# Fitting a helical minibinder to an archaeal oxidase family protein

A histidine, whose ring can both pack against carbon and form hydrogen bonds, sits on a β-strand in the site considered here. Around it, strands, loops and helices present a mixture of aromatic and charged side chains. The target is a pyridoxamine 5'-phosphate oxidase family protein from a Candidatus Bathyarchaeota archaeon, and the binder is an 89-residue miniprotein.

Target sequence: MSPYKLPWMSEKEINELLDNQLMSRIAFIGDDYPYLIPFRYIRLDDSLYFHFTDYGKKMRLLNKDNRVCVQIESYAPDLSSYNFVSLRGSLEKVEAEKEKKRAVDKFYETGKEGISINFLAAHGFDPSEGWDAFKREDLVIMKLVDIVERVGLKGPD

Starting binder: SYRDARAIYVLYKALAIQAMADLQNPEELPVEDIRKHIKLFQYLLEASERALRAAEEEGIDEETKETYRGGIELAREALEMLRELLAAA

Predicted complex (target, then binder):
């Protein structure tokens, strides 16, 4: 039994939040202080994926320690409603070409609609422009794996 | 099409947001990273220009087009700073 002032989110509520947001924040283990920056994500087969450049400070930190905390939230500006999910795990580079292409296709589809709801667009799209852009950049797809903590909290309602 | 142009814009804009964190401490950037950031913001510039042209052709609202003009300006400013850093390195 979870004795809490705030309700725990159900698995369905967590999945709905994760399906409907665009941006996350990722906390990296830093050399000195924690390092926190925002990243666009997508959800595919119950996993979270991010597209990163393959260089820069975030990559140098990940090379030392790839454990992270990912937070995704939604709230009304007056805080009449709020939901947040925190996930602690590790970031790994996706190596398999088919998995990369599926993730890139999902990122591209989300960008065409300009909002967070991706599950309705799961069928029959092959946007070669997104994949071509991905291939010509120094880009990687990162996946959150080995999740050791998954916490979802919501405001009273 | 405009939707394709917007999708490419969103791709590069999201990457540029990540890159802006590095640009808060530009003196700490390795030369190799400076070169890669230049390439990235060149692509953001191209993507922003494409999205603006496509939006004009399809009659998209002025507020949305201003977003793409902002992307163009951001990319130009970043490129100017990065090129100066590269020349000084």
């Amino acid at each position: 039994m979870s004795p809490y002032k705030l309700p725990w989110m159900s698995e369905k509520e967590i999945n709905e939040l994760l399906d409907n947001q665009l941006m996350s924040r990722i906390a990296f283990i830093g050399d000195d202080y924690p390092y926190l920056i925002p990243f666009r994500y997508i959800r595919l087969d119950d996993s979270l994926y991010f597209h990163f450049t393959d260089y820069g400070k975030k990559m140098r930190l990940l090379n030392k320690d790839n454990r992270v905390c990912v937070q995704i939230e939604s709230y009304a500006p007056d805080l009449s409603s709020y939901n947040f999910v925190s996930l602690r795990g590790s970031l790994e580079k996706v190596e398999a070409e088919k998995e990369k292409k599926r993730a890139v296709d999902k990122f591209y589809e989300t960008g065409k609609e300009g909002i967070s709801i991706n599950f309705l667009a799961a069928h029959g799209f092959d946007p070669s422009e997104g994949w071509d852009a991905f291939k010509r950049e120094d880009l990687v797809i990162m996946k959150l794996v080995d999740i050791v903590e998954r916490v979802g909290l919501k405001g009273p309602d | 099409s405009y939707r394709d142009a917007r999708a490419i814009y969103v791709l590069y804009k999201a990457l540029a947001i990540q890159a802006m964190a590095d640009l808060q401490n530009p003196e700490e950037l390795p030369v190799e990273d400076i070169r890669k950031h230049i390439k990235l913001f060149q692509y953001l510039l191209e993507a922003s220009e494409r999205a603006l042209r496509a939006a004009e052709e399809e009659g998209i609202d002025e507020e949305t087009k201003e977003t793409y003009r902002g992307g163009i300006e951001l990319a130009r400013e970043a490129l100017e700073m990065l090129r100066e850093l590269l020349a000084a390195a």

All structures and effects are computational: predictions, not assays, decide each outcome.

At the start, the binder's first helix runs from the target's Y108 and K112, past R40 and the histidine, H51, to I37. Its second helix meets the target loop bearing Y55. Each round mutates the parent sequence, meaning the best design so far, and is judged against it.

## Round 1: R3H and A14D

Compared with the starting binder, R3H with A14D produces tighter predicted binding. In the first helix, the binder's A14 only rests against the target's R40. D14 keeps that contact, adds a salt bridge to R40 and hydrogen-bonds to the target's H51. Near the start of the helix, R3H trades a salt bridge with the target's E113 for a hydrogen bond to the backbone of K112.

A carboxylate beside an arginine and a histidine is the likelier source of the gain, although neither mutation is tested alone. Both enter the parent sequence.

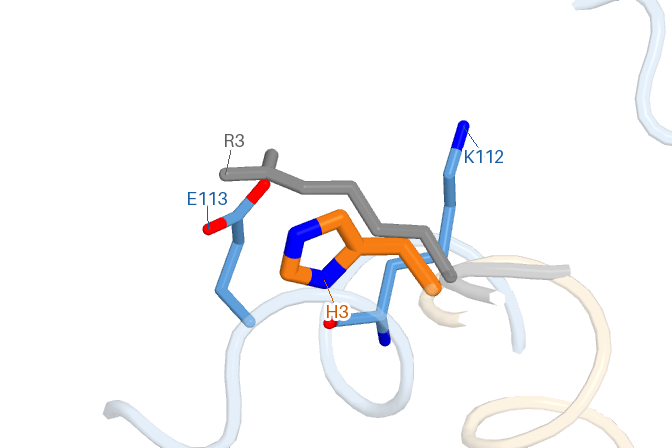
R3H beside the target's K112 and E113, with the old side chain in gray, the new one in orange and target residues in blue. Each close-up shows one of several predicted models, with close polar atoms joined by dashes; the text counts only contacts that most of the models share.

## Round 2: D22R and L40F

D22R with L40F sends predicted affinity sharply down. In the parent, D22 of the first helix hydrogen-bonds to the backbone of the target's K57, and L40 of the second helix grazes Y55. The variant cannot be placed reliably, so its contacts are unknown. Arginine may be unwelcome near the target's positively charged K57 and R60, but the larger ring at binder position 40 could also contribute. The parent stands.

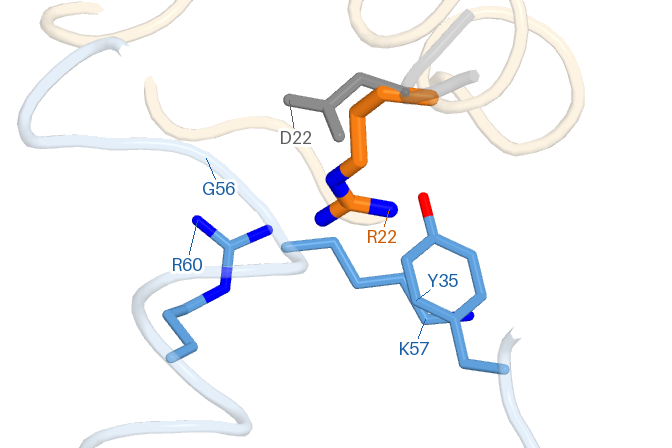
D22R, laid onto the earlier design's pose, with the target's Y35, G56, K57 and R60.

## Round 3: D4W and D14H

There is reason to expect that D4W with D14H makes binding much weaker. The binder's D4 hydrogen-bonds to the target's Y108 and pairs with K112, whereas W4 turns to E129 and G130. The binder's H14 lies against the target's M23 and R40, without the salt bridge or the bond to H51. Each mutation removes a carboxylate from a positive partner, and the new ring contacts apparently do not compensate. Neither is kept.

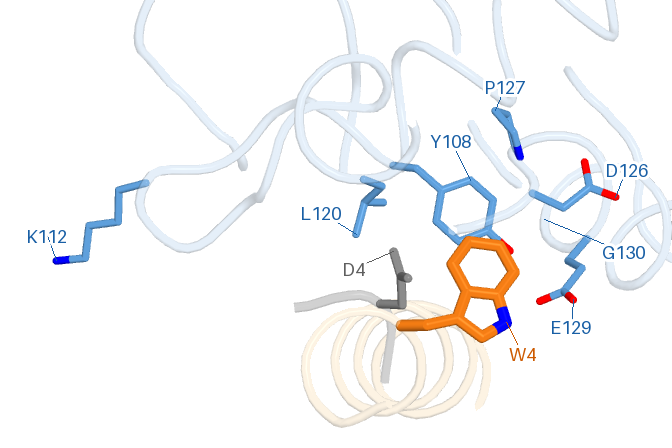
D4W among target residues including Y108, K112, E129 and G130.

## Round 4: L11F and L15E

Modeling suggests that, with L11F and L15E, the binder gains affinity. These positions lie a turn apart in the first helix. L11 touches the target's H51 and F107, and the larger F11 also reaches F134. E15 preserves the leucine's packing on the target's H51 and T53, gives up L139 and forms a salt bridge with R136. The binder's I8 also meets F134, and its Q18 gains a hydrogen bond to T53.

Both changes make chemical sense, placing a ring among aromatics and an acid near an arginine, but their shares cannot be separated. The pair joins the parent sequence.

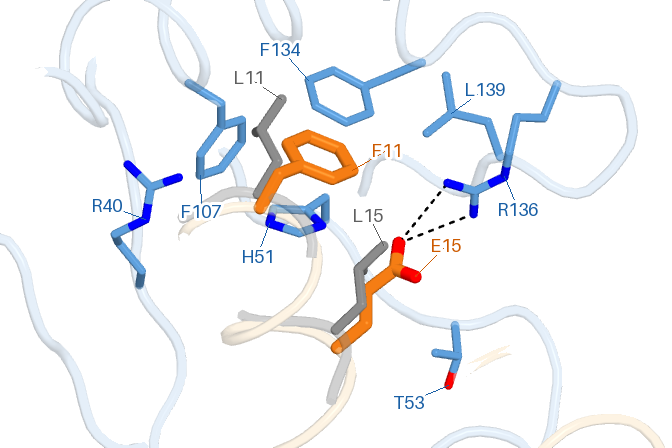
L11F and L15E with target residues including H51, T53, F107, F134 and R136.

## Round 5: D4Y and D14E

For D4Y with D14E, the prediction is weaker binding than the parent's. The binder's Y4 lies against the target's Y108, E129 and A133. It removes a close approach of like charges with E129, but forfeits the hydrogen bond to Y108 and the salt bridge to K112. E14 retains the polar links to the target's R40 and H51, though it no longer packs on H51.

The loss may come from the missing charge at position 4, the longer side chain at 14, or both. The two aspartates stay.

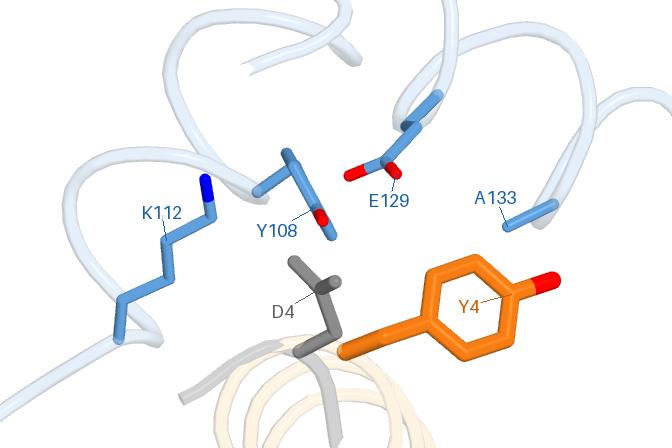
D4Y with the target's Y108, K112, E129 and A133.

## Round 6: N25H and H37Y

With N25H and H37Y in place, the binder is expected to bind about as before. Position 25, in a binder loop, has no lasting contact with the target in either form. In the second helix, Y37 still lies against the target's Y55 but lacks the hydrogen bonds of H37. The binder's K36 picks up a backbone hydrogen bond to Y55, which may offset that loss. The parent is unchanged.

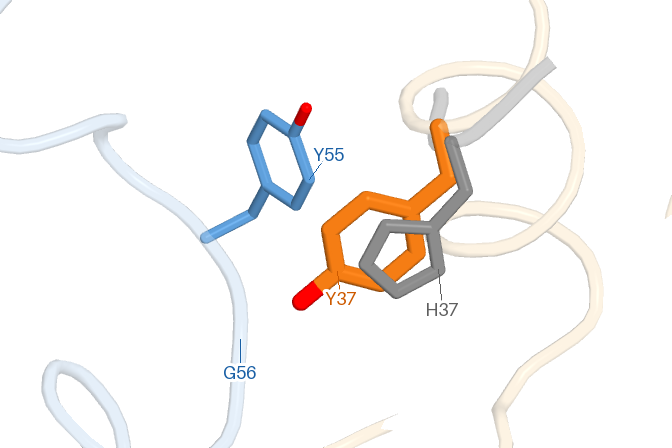
H37Y beside the target's Y55 and G56.

## Round 7: Q18L and D22I

Q18L with D22I produces far looser predicted binding. The parent's Q18 nestles against the target's F39, F52 and K58, hydrogen-bonding to T53, K58 and the backbone of H51 and T53. One turn along, D22 bonds to the backbone of the target's K57. Leucine and isoleucine side chains can supply none of these bonds, which may be why the model finds no convincing placement. The variant is dropped.

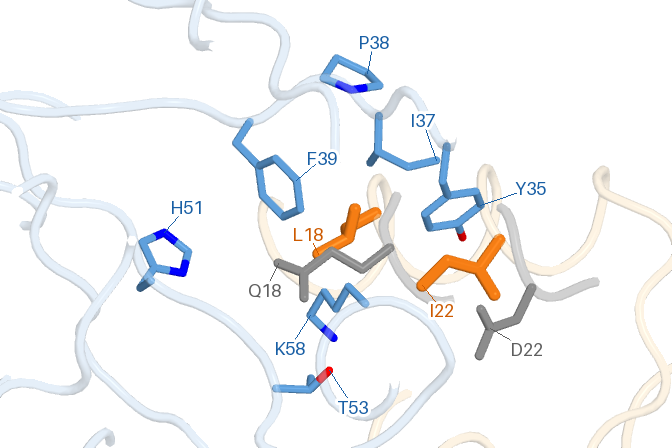
Q18L and D22I with target residues including I37, F39, H51, T53 and K58.

## Round 8: Q18E and D33L

With Q18E and D33L, computed affinity falls steeply. The binding mode is too uncertain to give new contacts. Glutamate has nearly the shape of glutamine, but lacks the amide NH₂ that can donate hydrogen bonds to backbone carbonyls. D33L also removes a charge from the second helix, where the aspartate lies against the target's Y55. Either change could be responsible, and neither is kept.

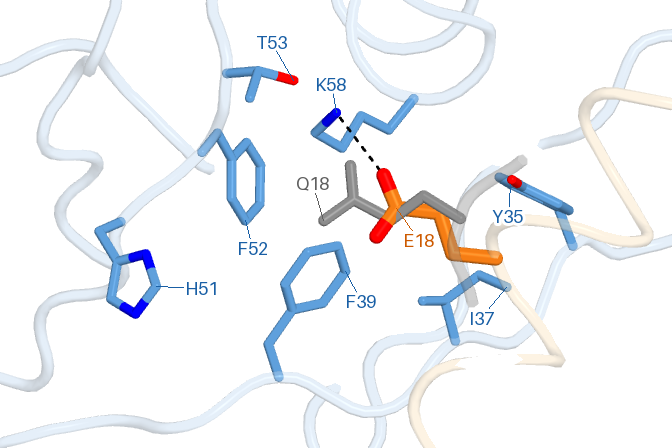
Q18E among target residues including F39, H51, F52, T53 and K58.

## Round 9: R6I, D14N, I17T and E58L

Together, R6I, D14N, I17T and E58L are expected to make binding much weaker. The binder's N14 still hydrogen-bonds to the target's H51 but, being neutral, forms no salt bridge with R40. I6 exchanges the arginine's bond to the backbone of the target's G111 for packing on I115. T17 only brushes the target's P38, against which I17 packs, and binder position 58 stays out of the interface.

The binder also shifts, and its D4 loses hold of the target's Y108 and K112. The lost charge pairs plausibly matter, but no single mutation can be blamed. The parent is retained.

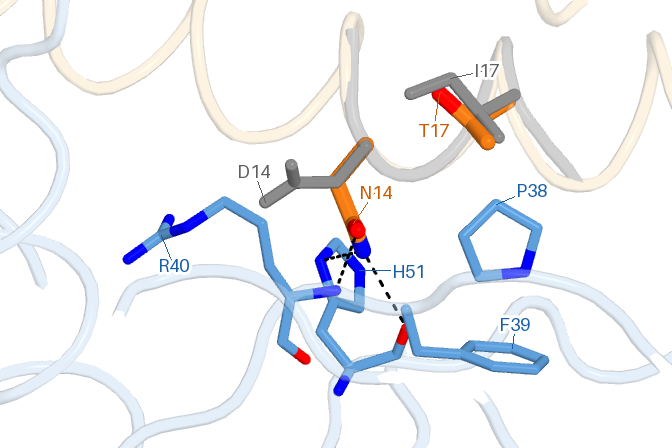
D14N and I17T with the target's P38, F39, R40 and H51.

## Round 10: D14F and H37Y

Modeling suggests that, with D14F and H37Y, the binder loses a great deal of affinity. Like the histidine tried earlier, F14 lies against the target's M23 and R40 with no salt bridge and no bond to H51. Y37 again keeps only its packing on the target's Y55. Since H37Y is tolerated in round 6, suspicion falls mainly on D14F and the loss of the carboxylate. Both mutations are discarded.

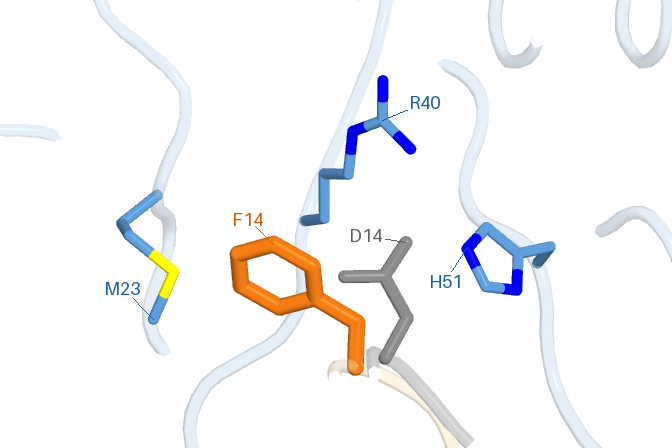
D14F with the target's M23, R40 and H51.

## Round 11: A21L and K36L

The computed verdict on A21L with K36L is weakened binding. Late in the first helix, L21 touches the target's I37 as alanine does, so its bulk finds no new partner. In the second helix, L36 keeps the lysine's packing on the target's Y55 but cannot pair with D54. The lost salt bridge or crowding at position 21 could explain the decline. The parent stands.

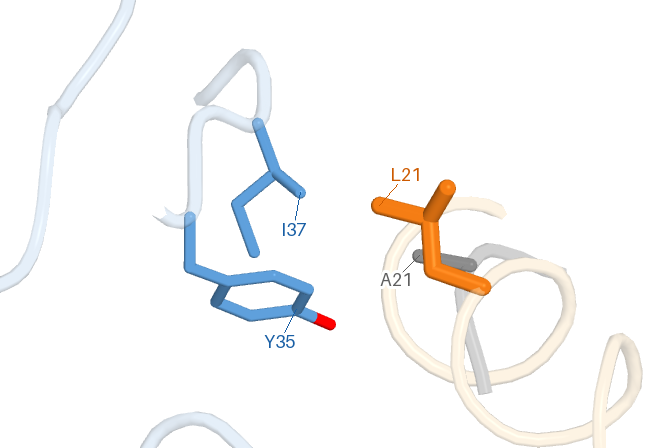
A21L beside the target's Y35 and I37.

## Round 12: H3Y and L40T

Once H3Y and L40T are introduced, predicted binding stays much the same. The binder's Y3 extends the histidine's contact with the target's K112 to E113. T40 hydrogen-bonds to the target's Y55, which the leucine only skims. Such peripheral contacts may gain little over contact with water. The variant is not carried forward.

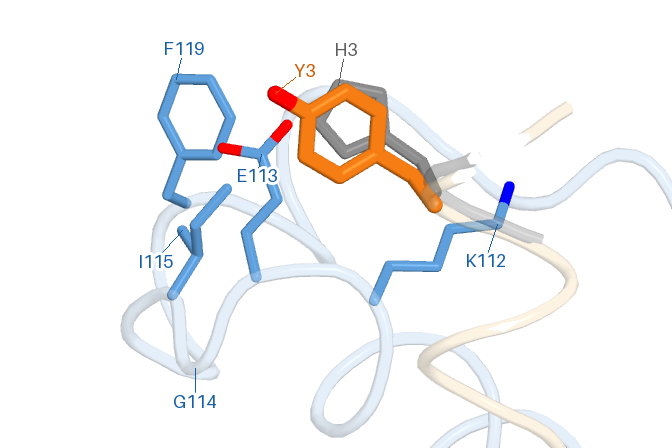
H3Y with the target's K112, E113, G114, I115 and F119.

## Round 13: R6L, I8E, I17T and Q18F

Against the parent, R6L, I8E, I17T and Q18F produce much looser predicted binding. The binder's F18 lies on the target's M23, P38 and F39, with none of the glutamine's hydrogen bonds. E8 gives up the target's F134 and scarcely reaches A133, while T17 loses touch with P38. L6 trades its backbone hydrogen bond for packing on the target's I115 and F125.

The binder settles in a shifted position, where new hydrophobic contacts apparently fail to replace those lost. All four mutations are set aside.

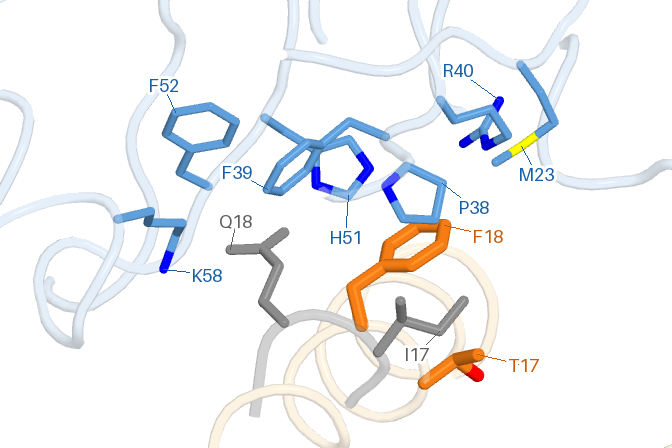
Q18F and I17T with target residues including M23, P38, F39, H51 and K58.

## Round 14: Q18M and D33I

Q18M with D33I marks a large drop in predicted affinity. No dependable model of the complex emerges. Methionine approximates the reach of glutamine without its amide, and isoleucine removes the charge at binder position 33, beside the target's Y55. Every replacement of Q18 so far fares badly, which implicates its hydrogen bonds, though each comes with other mutations. The parent is kept.

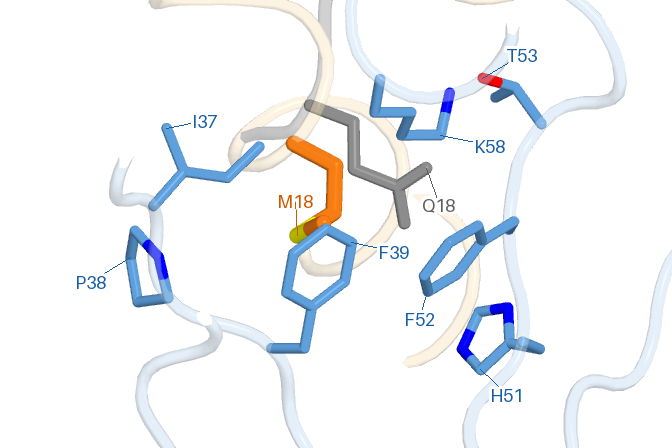
Q18M, laid onto the earlier design's pose, with target residues including F39, H51, F52, T53 and K58.

## Round 15: H3G, I17T, L29I and Y43D

There is reason to expect that H3G, I17T, L29I and Y43D together make binding stronger. G3 has only a marginal contact with the target's K112, and T17 packs on P38 as the isoleucine does. Binder positions 29, in a loop, and 43, in the second helix, make no persistent target contact before or after.

The contacts do not explain the gain. The binder's E15 adds a hydrogen bond to the target's H51, but so it does in several weaker variants. I17T is at least tolerated here, suggesting that it does not by itself account for rounds 9 and 13. All four mutations are carried forward.

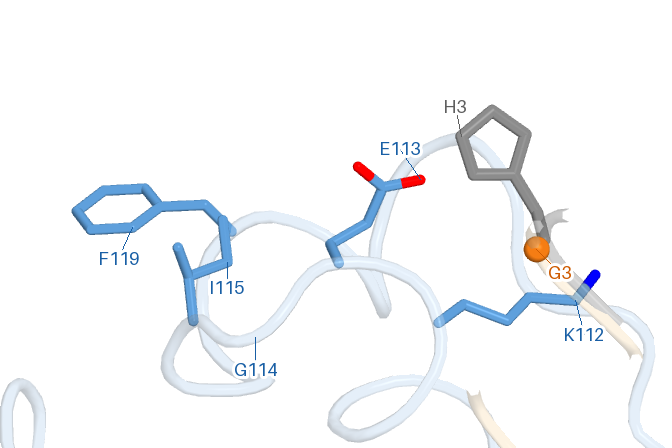
H3G with the target's K112, E113, G114, I115 and F119.

## The resulting design

The round 15 variant is the best overall, with a confidently modeled interface and far better predicted binding than the start. It carries R3G, L11F, A14D, L15E, I17T, L29I and Y43D.

Final binder: SYGDARAIYVFYKDEATQAMADLQNPEEIPVEDIRKHIKLFQDLLEASERALRAAEEEGIDEETKETYRGGIELAREALEMLRELLAAA

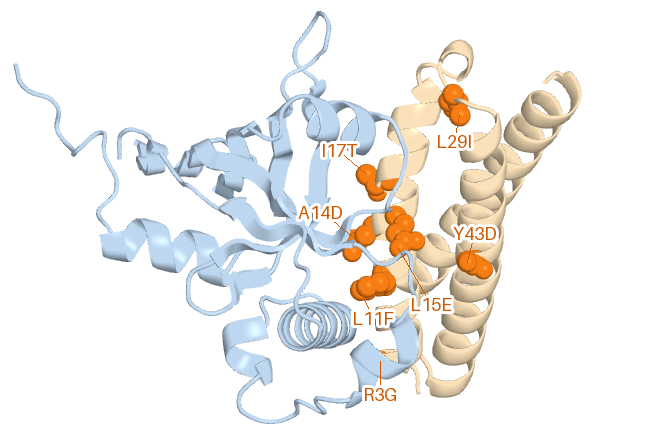
The whole final complex, with the target in pale blue, the binder in pale orange and side chains that differ from the start as orange spheres.

## What the target asks of a binder

The predictions favor a first helix that matches each patch it crosses, though mutations made in groups leave individual contributions inferred. At its center, they favor an aspartate at binder position 14 for the target's R40, a phenylalanine at 11 among H51, F107 and F134, and a glutamate at 15 for R136. A glutamine at 18 supplies hydrogen bonds around the target's H51, T53 and K58. Toward the ends, the favored designs keep aspartates at 4, for the target's Y108 and K112, and at 22, for the K57 backbone, with a small residue at 21.

The second helix meets the target's Y55 through D33, K36 and H37, with some latitude at 37. Binder position 3 also accepts varied side chains. The predictions argue against rings at 4 or 14, against replacing Q18, and against trading the interface's charged or hydrogen-bonding side chains for hydrophobic bulk.